# Refining an antibody Fv against a Bradyrhizobium cold shock protein

The target is a CspA family cold shock protein from Bradyrhizobium. The site spans several strands and neighbouring loops, with acidic, basic and hydrophobic side chains close together.

Target sequence: MLEGTIKTYHGDRAFGFIRPDSGDTDVFFHLKSFSPGVTPEAGTRVCFNLAPDQRSGKRQAVSVRVVANVHSAPVLTRYVRSPRLPR

Starting Fv: VH: QVQLVQSGAEVKKPGASVKVSCKASGYTFTKYAINWVRQATGQGLEWMGWMNPNSGSTGYAQKFQGRVTMTRNTSISTAYMELSSLRSEDTAVYYCARLPSSYSDNERPDMYVWGQGTTVTVSS VL: QSVLTQPPSVSAAPGQKVTISCSGSSSNIGGNYVYWYQQLPGTAPKLLIYSDDKRPSGIPDRFSGSKSGTSATLGITGLQTGDEADYYCGTSDDSLNYARVFGGGTKLTVL

Here is the predicted structure of the unmutated complex.
């Protein structure tokens, strides 16, 4: 599980980019990989995994979820202890 | 020109701590992670972790969790790696580096440089 | 034991070709870009290959990279005595919370 910040979101094309906390290059995501019912916004903190795009082999963000302030609201920590979710 | 310049060699006794510095120049320090990698004499490269200079966030290799602290001072574009409870097995050259992404195409490979290394010797 | 497996050493005569293998798994080489480093004696590693098969500016085209499945290969043609060095592959491993991993290194001797 990785964490990062949404840098850009293009609503007309339903995709955006996340800057990982590790400081690697920005990572692509599509809206269909984002939490249902939530609109991505620049500056939003997220957690995500990576999966390769089958055609290009390039990694993209999947299972993208909004996180509360990671340092002050450890809701994700309680969620991560669920035994049934690999993420 | 992108450059990482590290502090000088250190000799320490077992149980002490060491703090190595890494001064960056030639790019916007806060935009890219600094990685720390060490190499014992005659051995391979061992990744220790990354530090995000913008937020101060870190990710440590499990082996070093609890003994390593990576920090920075953005006003002087300098990263730090501190390793505590030193033992003889920690004798190595310690590098700071910008590493290529393993997830996305890299746009500027000439910016992925290593510091010159800092020799840390732990002996009694 | 390194997560990525390289032969400990290879050797060949000047002008010849060598390949250096790097063996991993689906959680690392199989899903992530591979990079290669050259480390000349007494120096820091230098990037030779990134994004599986791309060369930085200033790296001659006699150095090449490739990947198939969970294995990567560094090729060096037209060997020169200045190519004597240690060579490392590297990538990230998804099963190790995306930690960076390196091969154990390969010492190239030019005889």
């Amino acid at each position: 599980m990785l964490e990062g910040t949404i840098k850009t979101y293009h609503g007309d094309r339903a995709f955006g980019f996340i800057r990982p906390d590790s400081g690697d290059t920005d990572v692509f995501f599509h809206l269909k990989s984002f939490s249902p019912g939530v609109t991505p916004e620049a500056g939003t903190r997220v957690c995500f995994n990576l999966a390769p795009d089958q055609r290009s082999g390039k990694r993209q963000a999947v299972s993208v979820r909004v996180v509360a302030n990671v340092h002050s609201a450890p809701v994700l920590t309680r969620y991560v202890r669920s035994p049934r979710l690999p993420r | 020109q992108v450059q990482l310049v590290q502090s000088g060699a250190e000799v320490k006794k077992p149980g002490a701590s060491v703090k190595v510095s890494c001064k960056a120049s030639g790019y916007t320090f806060t935009k890219y992670a600094i990685n720390w990698v060490r190499q014992a004499t005659g051995q391979g490269l061992e990744w220790m972790g990354w530090m995000n200079p913008n937020s101060g966030s870190t990710g440590y290799a499990q082996k070093f969790q609890g003994r390593v602290t990576m920090t920075r001072n953005t006003s002087i574009s300098t990263a730090y790696m501190e390793l505590s409870s030193l033992r003889s097995e920690d004798t190595a050259v310690y590098y700071c580096a910008r590493l290529p992404s393993s997830y996305s195409d890299n746009e500027r490979p000439d910016m992925y440089v290593w510091g010159q290394g800092t020799t840390v010797t732990v002996s009694s | 034991q390194s997560v990525l497996t390289q032969p400990p050493s290879v050797s060949a005569a000047p002008g010849q070709k060598v390949t250096i293998s790097c063996s991993g798994s689906s959680s690392n080489i199989g899903g992530n870009y591979v990079y290669w480093y050259q480390q000349l004696p007494g120096t820091a590693p230098k990037l030779l290959i990134y994004s599986d098969d791309k060369r930085p500016s200033g790296i001659p085209d006699r150095f090449s990279g490739s990947k198939s499945g969970t294995s990567a290969t560094l090729g060096i043609t037209g060997l020169q005595t200045g190519d004597e060095a240690d060579y490392y592959c590297g990538t990230s491993d998804d099963s190790l919370n995306y930690a960076r991993v390196f091969g154990g290194g390969t010492k190239l001797t030019v005889l």

All structures and effects here come from computational assessment of the interface, not from experiment. Numbering is sequential along each chain and follows no antibody scheme. Binder residues are marked VH or VL, and unmarked residues belong to the target.

## Round 1: VH D110E + VL G31L

VH Asp110 has no consistent target contact, while the VL Gly31 backbone hydrogen bonds to Arg59. Under D110E + G31L, the interface is predicted to weaken, so the starting design stays. No reliable pose emerges. Leucine may fit poorly where glycine sat, but the two substitutions cannot be separated.

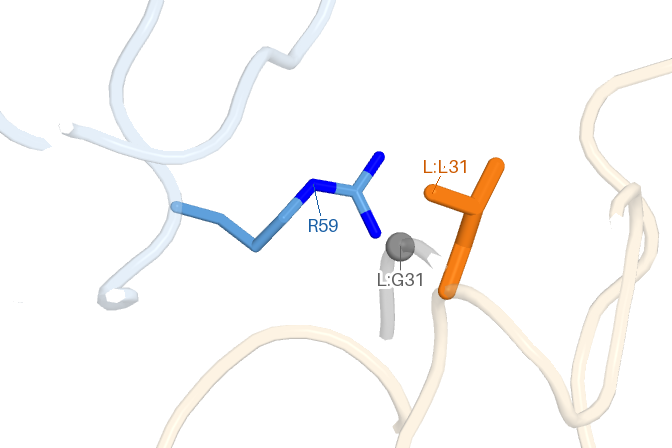
VL G31L near Arg59, with the old side chain gray, the new one orange and target residues blue. These views use one predicted model apiece and draw its polar contacts as dashes; some don't hold up in repeat predictions, and the text doesn't count them.

## Round 2: VH Y32R + VH S57K

VH Tyr32 grazes Gly23, and VH Ser57 just reaches Asp21. Modelling Y32R + S57K suggests better binding, and this becomes the best design so far.

VH Lys57 rests against Asp21, though close to the positive Arg45, and VH Arg32 brushes Gly23 and Thr25. Hydrogen bonds from VH Lys31 to Arg19 and VH Ser104 to Asp26 disappear. Added positive charge plausibly suits this acidic loop, although neither substitution can take sole credit.

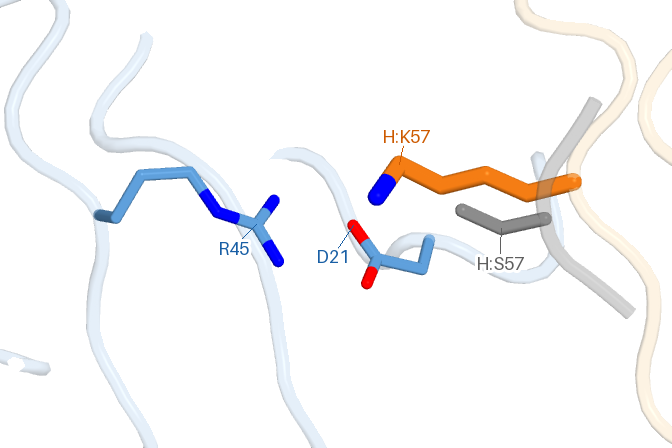
VH S57K beside target Asp21 and Arg45.

## Round 3: VL D94K + VL Y98V

VL Asp94 forms a salt bridge with Arg59. VL Tyr98 lies against Leu2 and Leu50 and hydrogen bonds to Asn49 and the Leu50 backbone. The variant is predicted to bind far less tightly than the best design so far and is dropped. Its placement is uncertain, but reversing a charge beside arginine and removing a well-packed ring could both hurt.

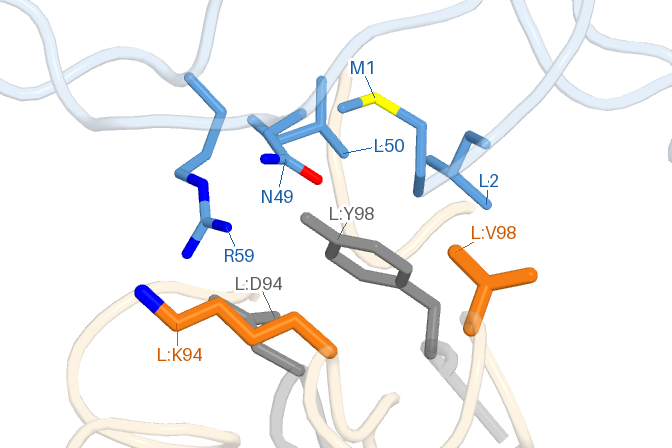
VL D94K + Y98V laid onto the earlier pose, with target Met1, Leu2, Asn49, Leu50 and Arg59.

## Round 4: VH N52D

VH Asn52 hydrogen bonds to the Asp21 backbone. With N52D, the modelled binder ends up binding far worse, so asparagine stays. There is no trustworthy pose to inspect. Aspartate has nearly the same shape, which suggests that the cost lies in losing the amide donor or bringing negative charge to an acidic loop.

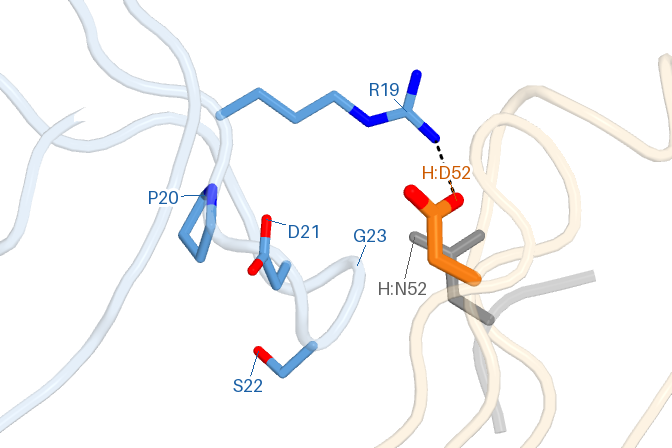
VH N52D beside the target stretch from Arg19 to Gly23.

## Round 5: VH S104G + VL Y98F

VH Ser104 sits against Thr25, and VL Tyr98 both packs and hydrogen bonds around Leu50. The predicted effect on binding is neutral, and neither substitution is kept.

VL Phe98 still covers Leu2 and Leu50 without the hydrogen bonds. VH Gly104 scarcely reaches Thr25, while VH Ser101 gains a hydrogen bond to Asp24. The ring seems more important than its hydroxyl, though that new bond could mask a loss.

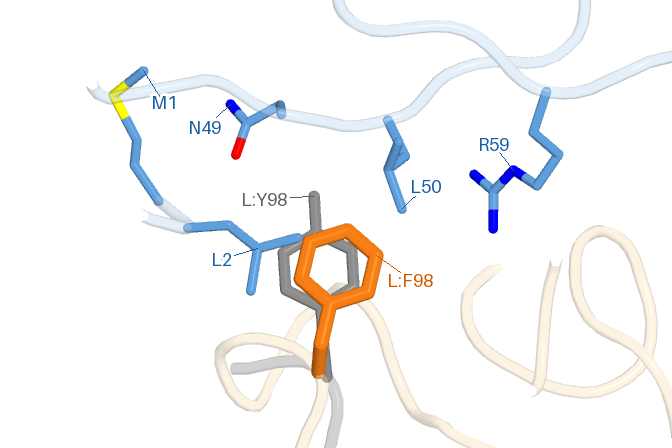
VL Y98F among target Met1, Leu2, Asn49, Leu50 and Arg59.

## Round 6: VH S101D

In the best design so far, VH Ser101 only skims Thr25. Under S101D, the interface is expected to be neither stronger nor weaker, and serine is retained. VH Asp101 hydrogen bonds to Thr25 and its backbone, and VH Tyr103 also bonds to that backbone. However, the new carboxylate presses against Asp24, so repulsion may cancel the gain.

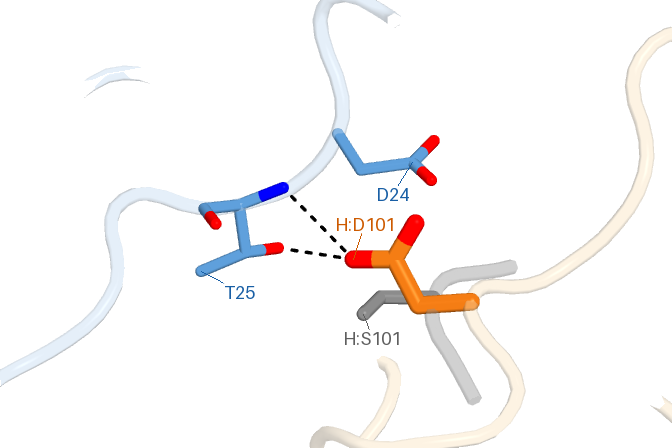
VH S101D beside target Asp24 and Thr25.

## Round 7: VH W50R + VL R100S

VH Trp50 covers Asp21 and Ser22, and VL Arg100 forms a salt bridge with Asp24. Modelling the pair suggests much poorer binding, and it is set aside. The complex has no dependable geometry. Losing the broad indole, the salt bridge or both probably outweighs any attraction from the new arginine.

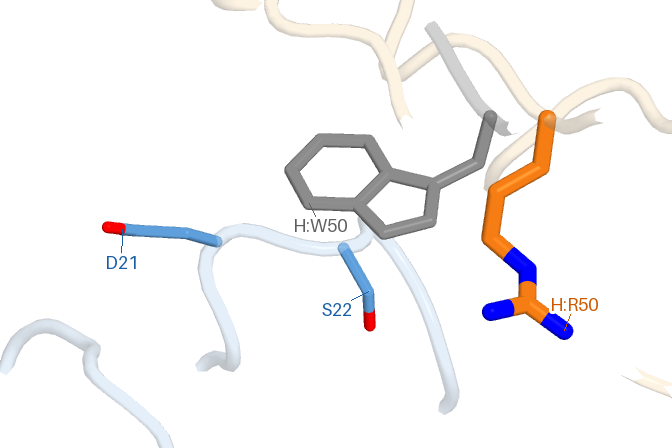
VH W50R beside target Asp21 and Ser22.

## Round 8: VH N54D + VH K57S

VH Asn54 makes no lasting contact, while VH Lys57 lies on Asp21 near Arg45. This variant is predicted to bind less tightly and is not carried forward. The pose shifts, VH Ser57 hardly reaches Asp21, and VH Asp54 finds no stable partner. Lost lysine packing or a more negative CDR-H2 could explain the decline.

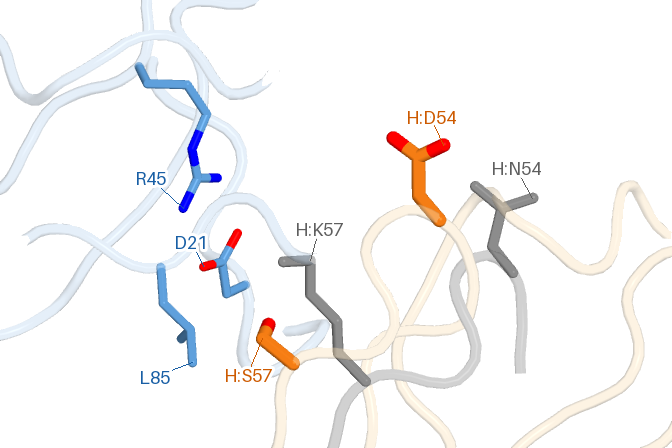
VH N54D + K57S with target Asp21, Arg45 and Leu85.

## Round 9: VH M111K

VH Met111, in CDR-H3, has no persistent contact with the target. With M111K, the binder ends up with better predicted binding and becomes the best design so far.

VH Lys111 makes no steady contact either. Elsewhere, VH Ser101 gains a hydrogen bond to Asp24, while VH Glu107 moves near that same acid. These contacts do not clearly explain the gain, which may reflect loop shape or overall charge.

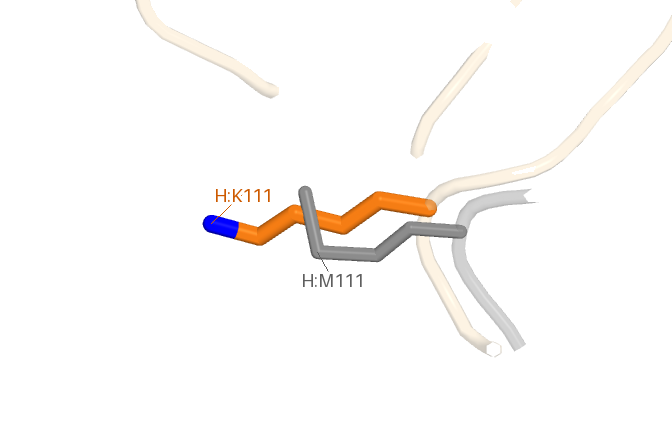
VH M111K, with no target residue close enough to draw.

## Round 10: VH Y103A

VH Tyr103 nestles against Asp24, Val27, Leu50 and Arg59. The computed effect of Y103A on binding is detrimental, so it is dropped. Alanine only brushes Leu50 and Arg59, and the bond from VH Ser101 to Asp24 is lost. This position probably needs bulk to reach the target's strands.

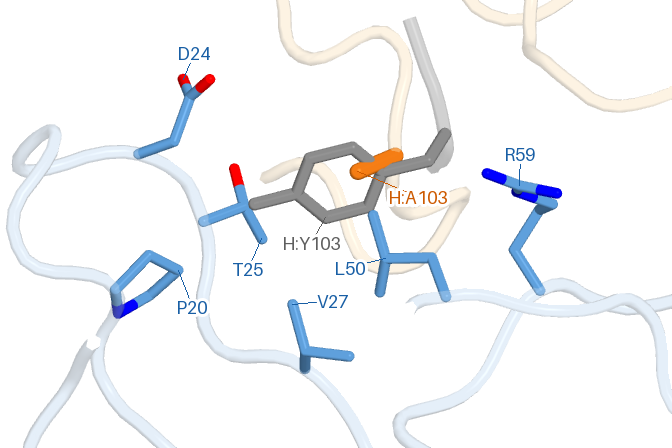
VH Y103A among target Pro20, Asp24, Thr25, Val27, Leu50 and Arg59.

## Round 11: VH A33V + VH Y103W

VH Ala33 lightly touches Ser22 and Gly23, while VH Tyr103 meets Asp24, Val27, Leu50 and Arg59. Under A33V + Y103W, the interface is predicted to become much stronger, and both are carried forward.

VH Val33 fits against Ser22, Gly23 and Asp24, and its backbone hydrogen bonds to Asp24, which VH Arg32 now also leans on. VH Trp103 keeps Leu50 and Arg59 but exchanges its other partners for Leu2 and Pro20. Fuller packing at either or both positions seems to outweigh hydrogen bonds lost by VH Ser101 and VH Glu107. The latter also leaves Asp24, perhaps easing repulsion.

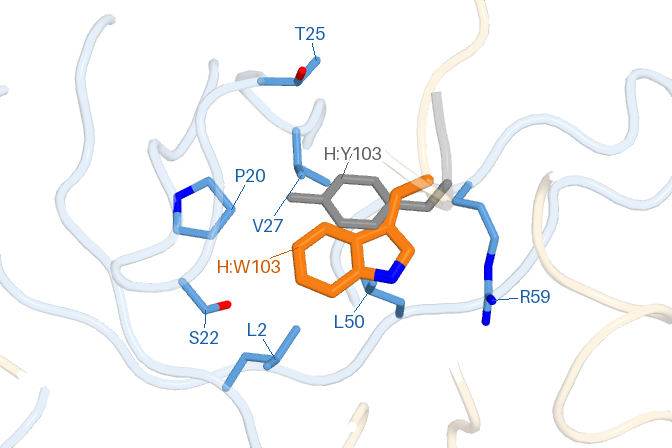
VH Y103W with target residues including Leu2, Pro20, Val27, Leu50 and Arg59.

## Round 12: VH R32L + VL N97D

VH Arg32 rests on Asp24, and VL Asn97 hydrogen bonds to the Met1 backbone. Modelling R32L + N97D suggests essentially unchanged binding, and neither is adopted. Both replacements preserve those contacts, while VH Arg98 gains a salt bridge to Asp24 and VH Glu107 a hydrogen bond to Thr25. These may compensate for the charge removed.

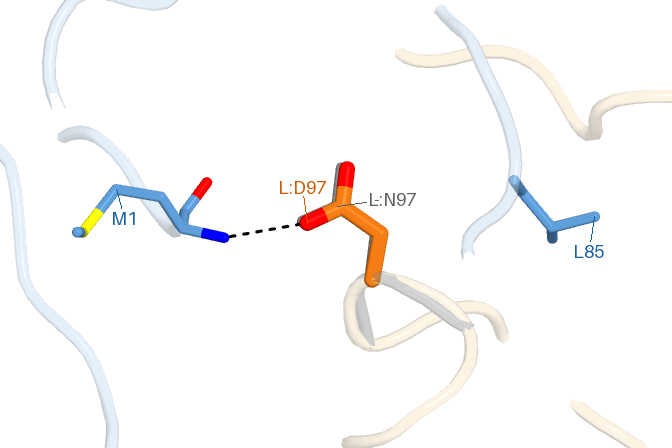
VL N97D near target Met1 and Leu85, with the old binder laid onto the new pose.

## Round 13: VH K57Y + VL Y98I

VH Lys57 now lies against Asp21 and Arg45, and VL Tyr98 still engages Leu2, Asn49 and Leu50. The variant is predicted to bind far less tightly and is discarded.

VH Tyr57 keeps both partners, but VL Ile98 retains only Leu2. The pose shifts, with VH Val33 losing its packing on Asp24 and VH Trp103 trading Leu2 for Gly23. The contacts point toward isoleucine as the problem, though this pairing cannot establish that.

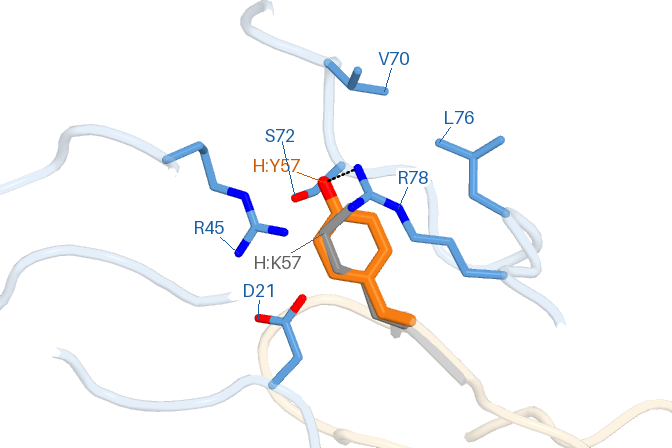
VH K57Y with target residues including Asp21 and Arg45, the old binder laid onto the new pose.

## Round 14: VL Y98L

Here VL Tyr98, with its contacts to Leu2, Asn49 and Leu50, is replaced alone. The modelled binder ends up binding worse, so tyrosine stays. VL Leu98 reaches both target leucines but makes neither hydrogen bond, and VH Val33 and VH Trp103 again lose packing on Asp24 and Leu2, respectively. Since phenylalanine was tolerated in round 5, aromatic shape probably matters beyond hydrophobicity.

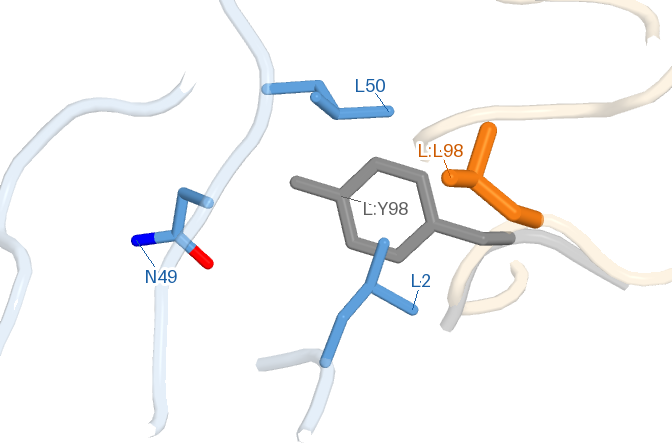
VL Y98L beside target Leu2, Asn49 and Leu50.

## Round 15: VH N52Y + VL D94P

VH Asn52 bonds to the Asp21 backbone, and VL Asp94 pairs with Arg59. The predicted effect on binding is severely detrimental, and the pair is rejected. No credible pose is available. Tyrosine may crowd the target loop, while proline removes a charge and may distort CDR-L3.

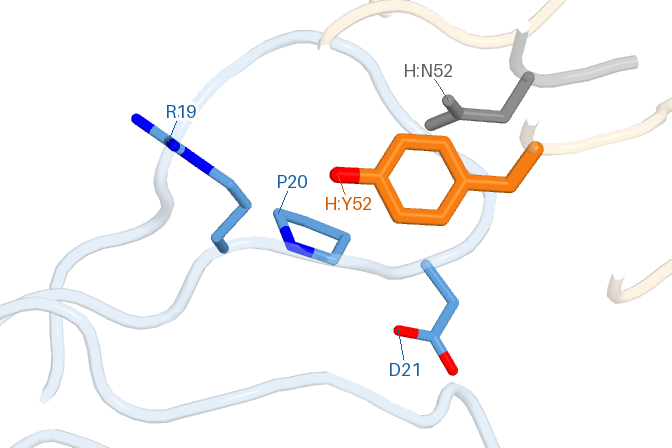
VH N52Y beside target Arg19, Pro20 and Asp21.

## Round 16: VL N97D

VL Asn97 hydrogen bonds to the Met1 backbone. Under N97D alone, the interface is expected to be about as strong as before, and asparagine is kept. The pose shifts but the bond survives, suggesting that either polar side chain can serve.

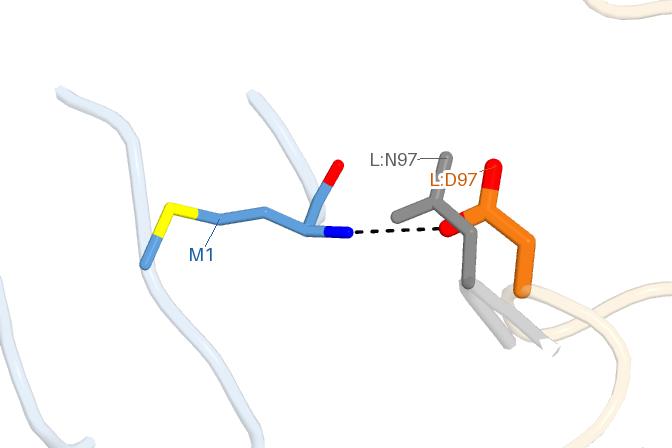
VL N97D beside target Met1.

## The resulting design and the target's preferences

The best design overall comes from round 11. It carries VH Y32R + A33V + S57K + Y103W + M111K with VL unchanged, has a confidently modelled interface, and is predicted to bind far better than the start.

Final Fv: VH: QVQLVQSGAEVKKPGASVKVSCKASGYTFTKRVINWVRQATGQGLEWMGWMNPNSGKTGYAQKFQGRVTMTRNTSISTAYMELSSLRSEDTAVYYCARLPSSWSDNERPDKYVWGQGTTVTVSS VL: QSVLTQPPSVSAAPGQKVTISCSGSSSNIGGNYVYWYQQLPGTAPKLLIYSDDKRPSGIPDRFSGSKSGTSATLGITGLQTGDEADYYCGTSDDSLNYARVFGGGTKLTVL

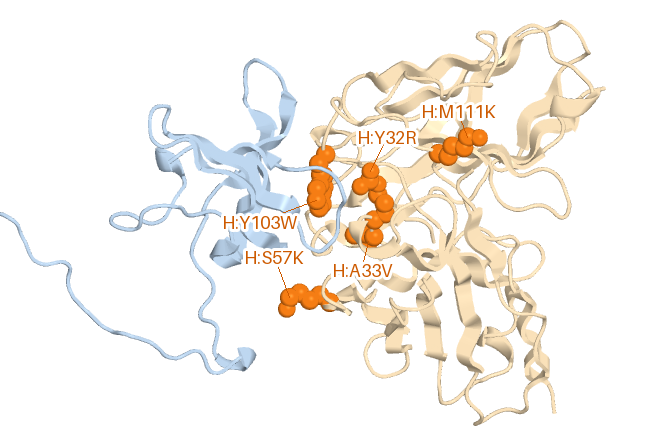
The final complex, with the target pale blue, the binder pale orange and side chains that differ from the start as orange spheres.

The predictions favor aromatic side chains over Leu2 and Leu50: tryptophan at VH 103, and tyrosine or perhaps phenylalanine at VL 98. Along the acidic loop, they favor valine at VH 33, tested only alongside that tryptophan, and keeping the neutral amide of VH Asn52. Positive charge at VH 111 helps the computed binding, as does the pair at VH 32 and 57, although VH Arg32 appears replaceable.

VH Trp50 and the salt bridge from VL Asp94 to Arg59 look worth preserving, though the evidence comes from paired substitutions. VH Asp105 pairs with Lys58 but is never varied. The predictions argue against shrinking VH 103, putting aliphatic residues at VL 98, or making CDR-H2 more acidic where it faces Asp21.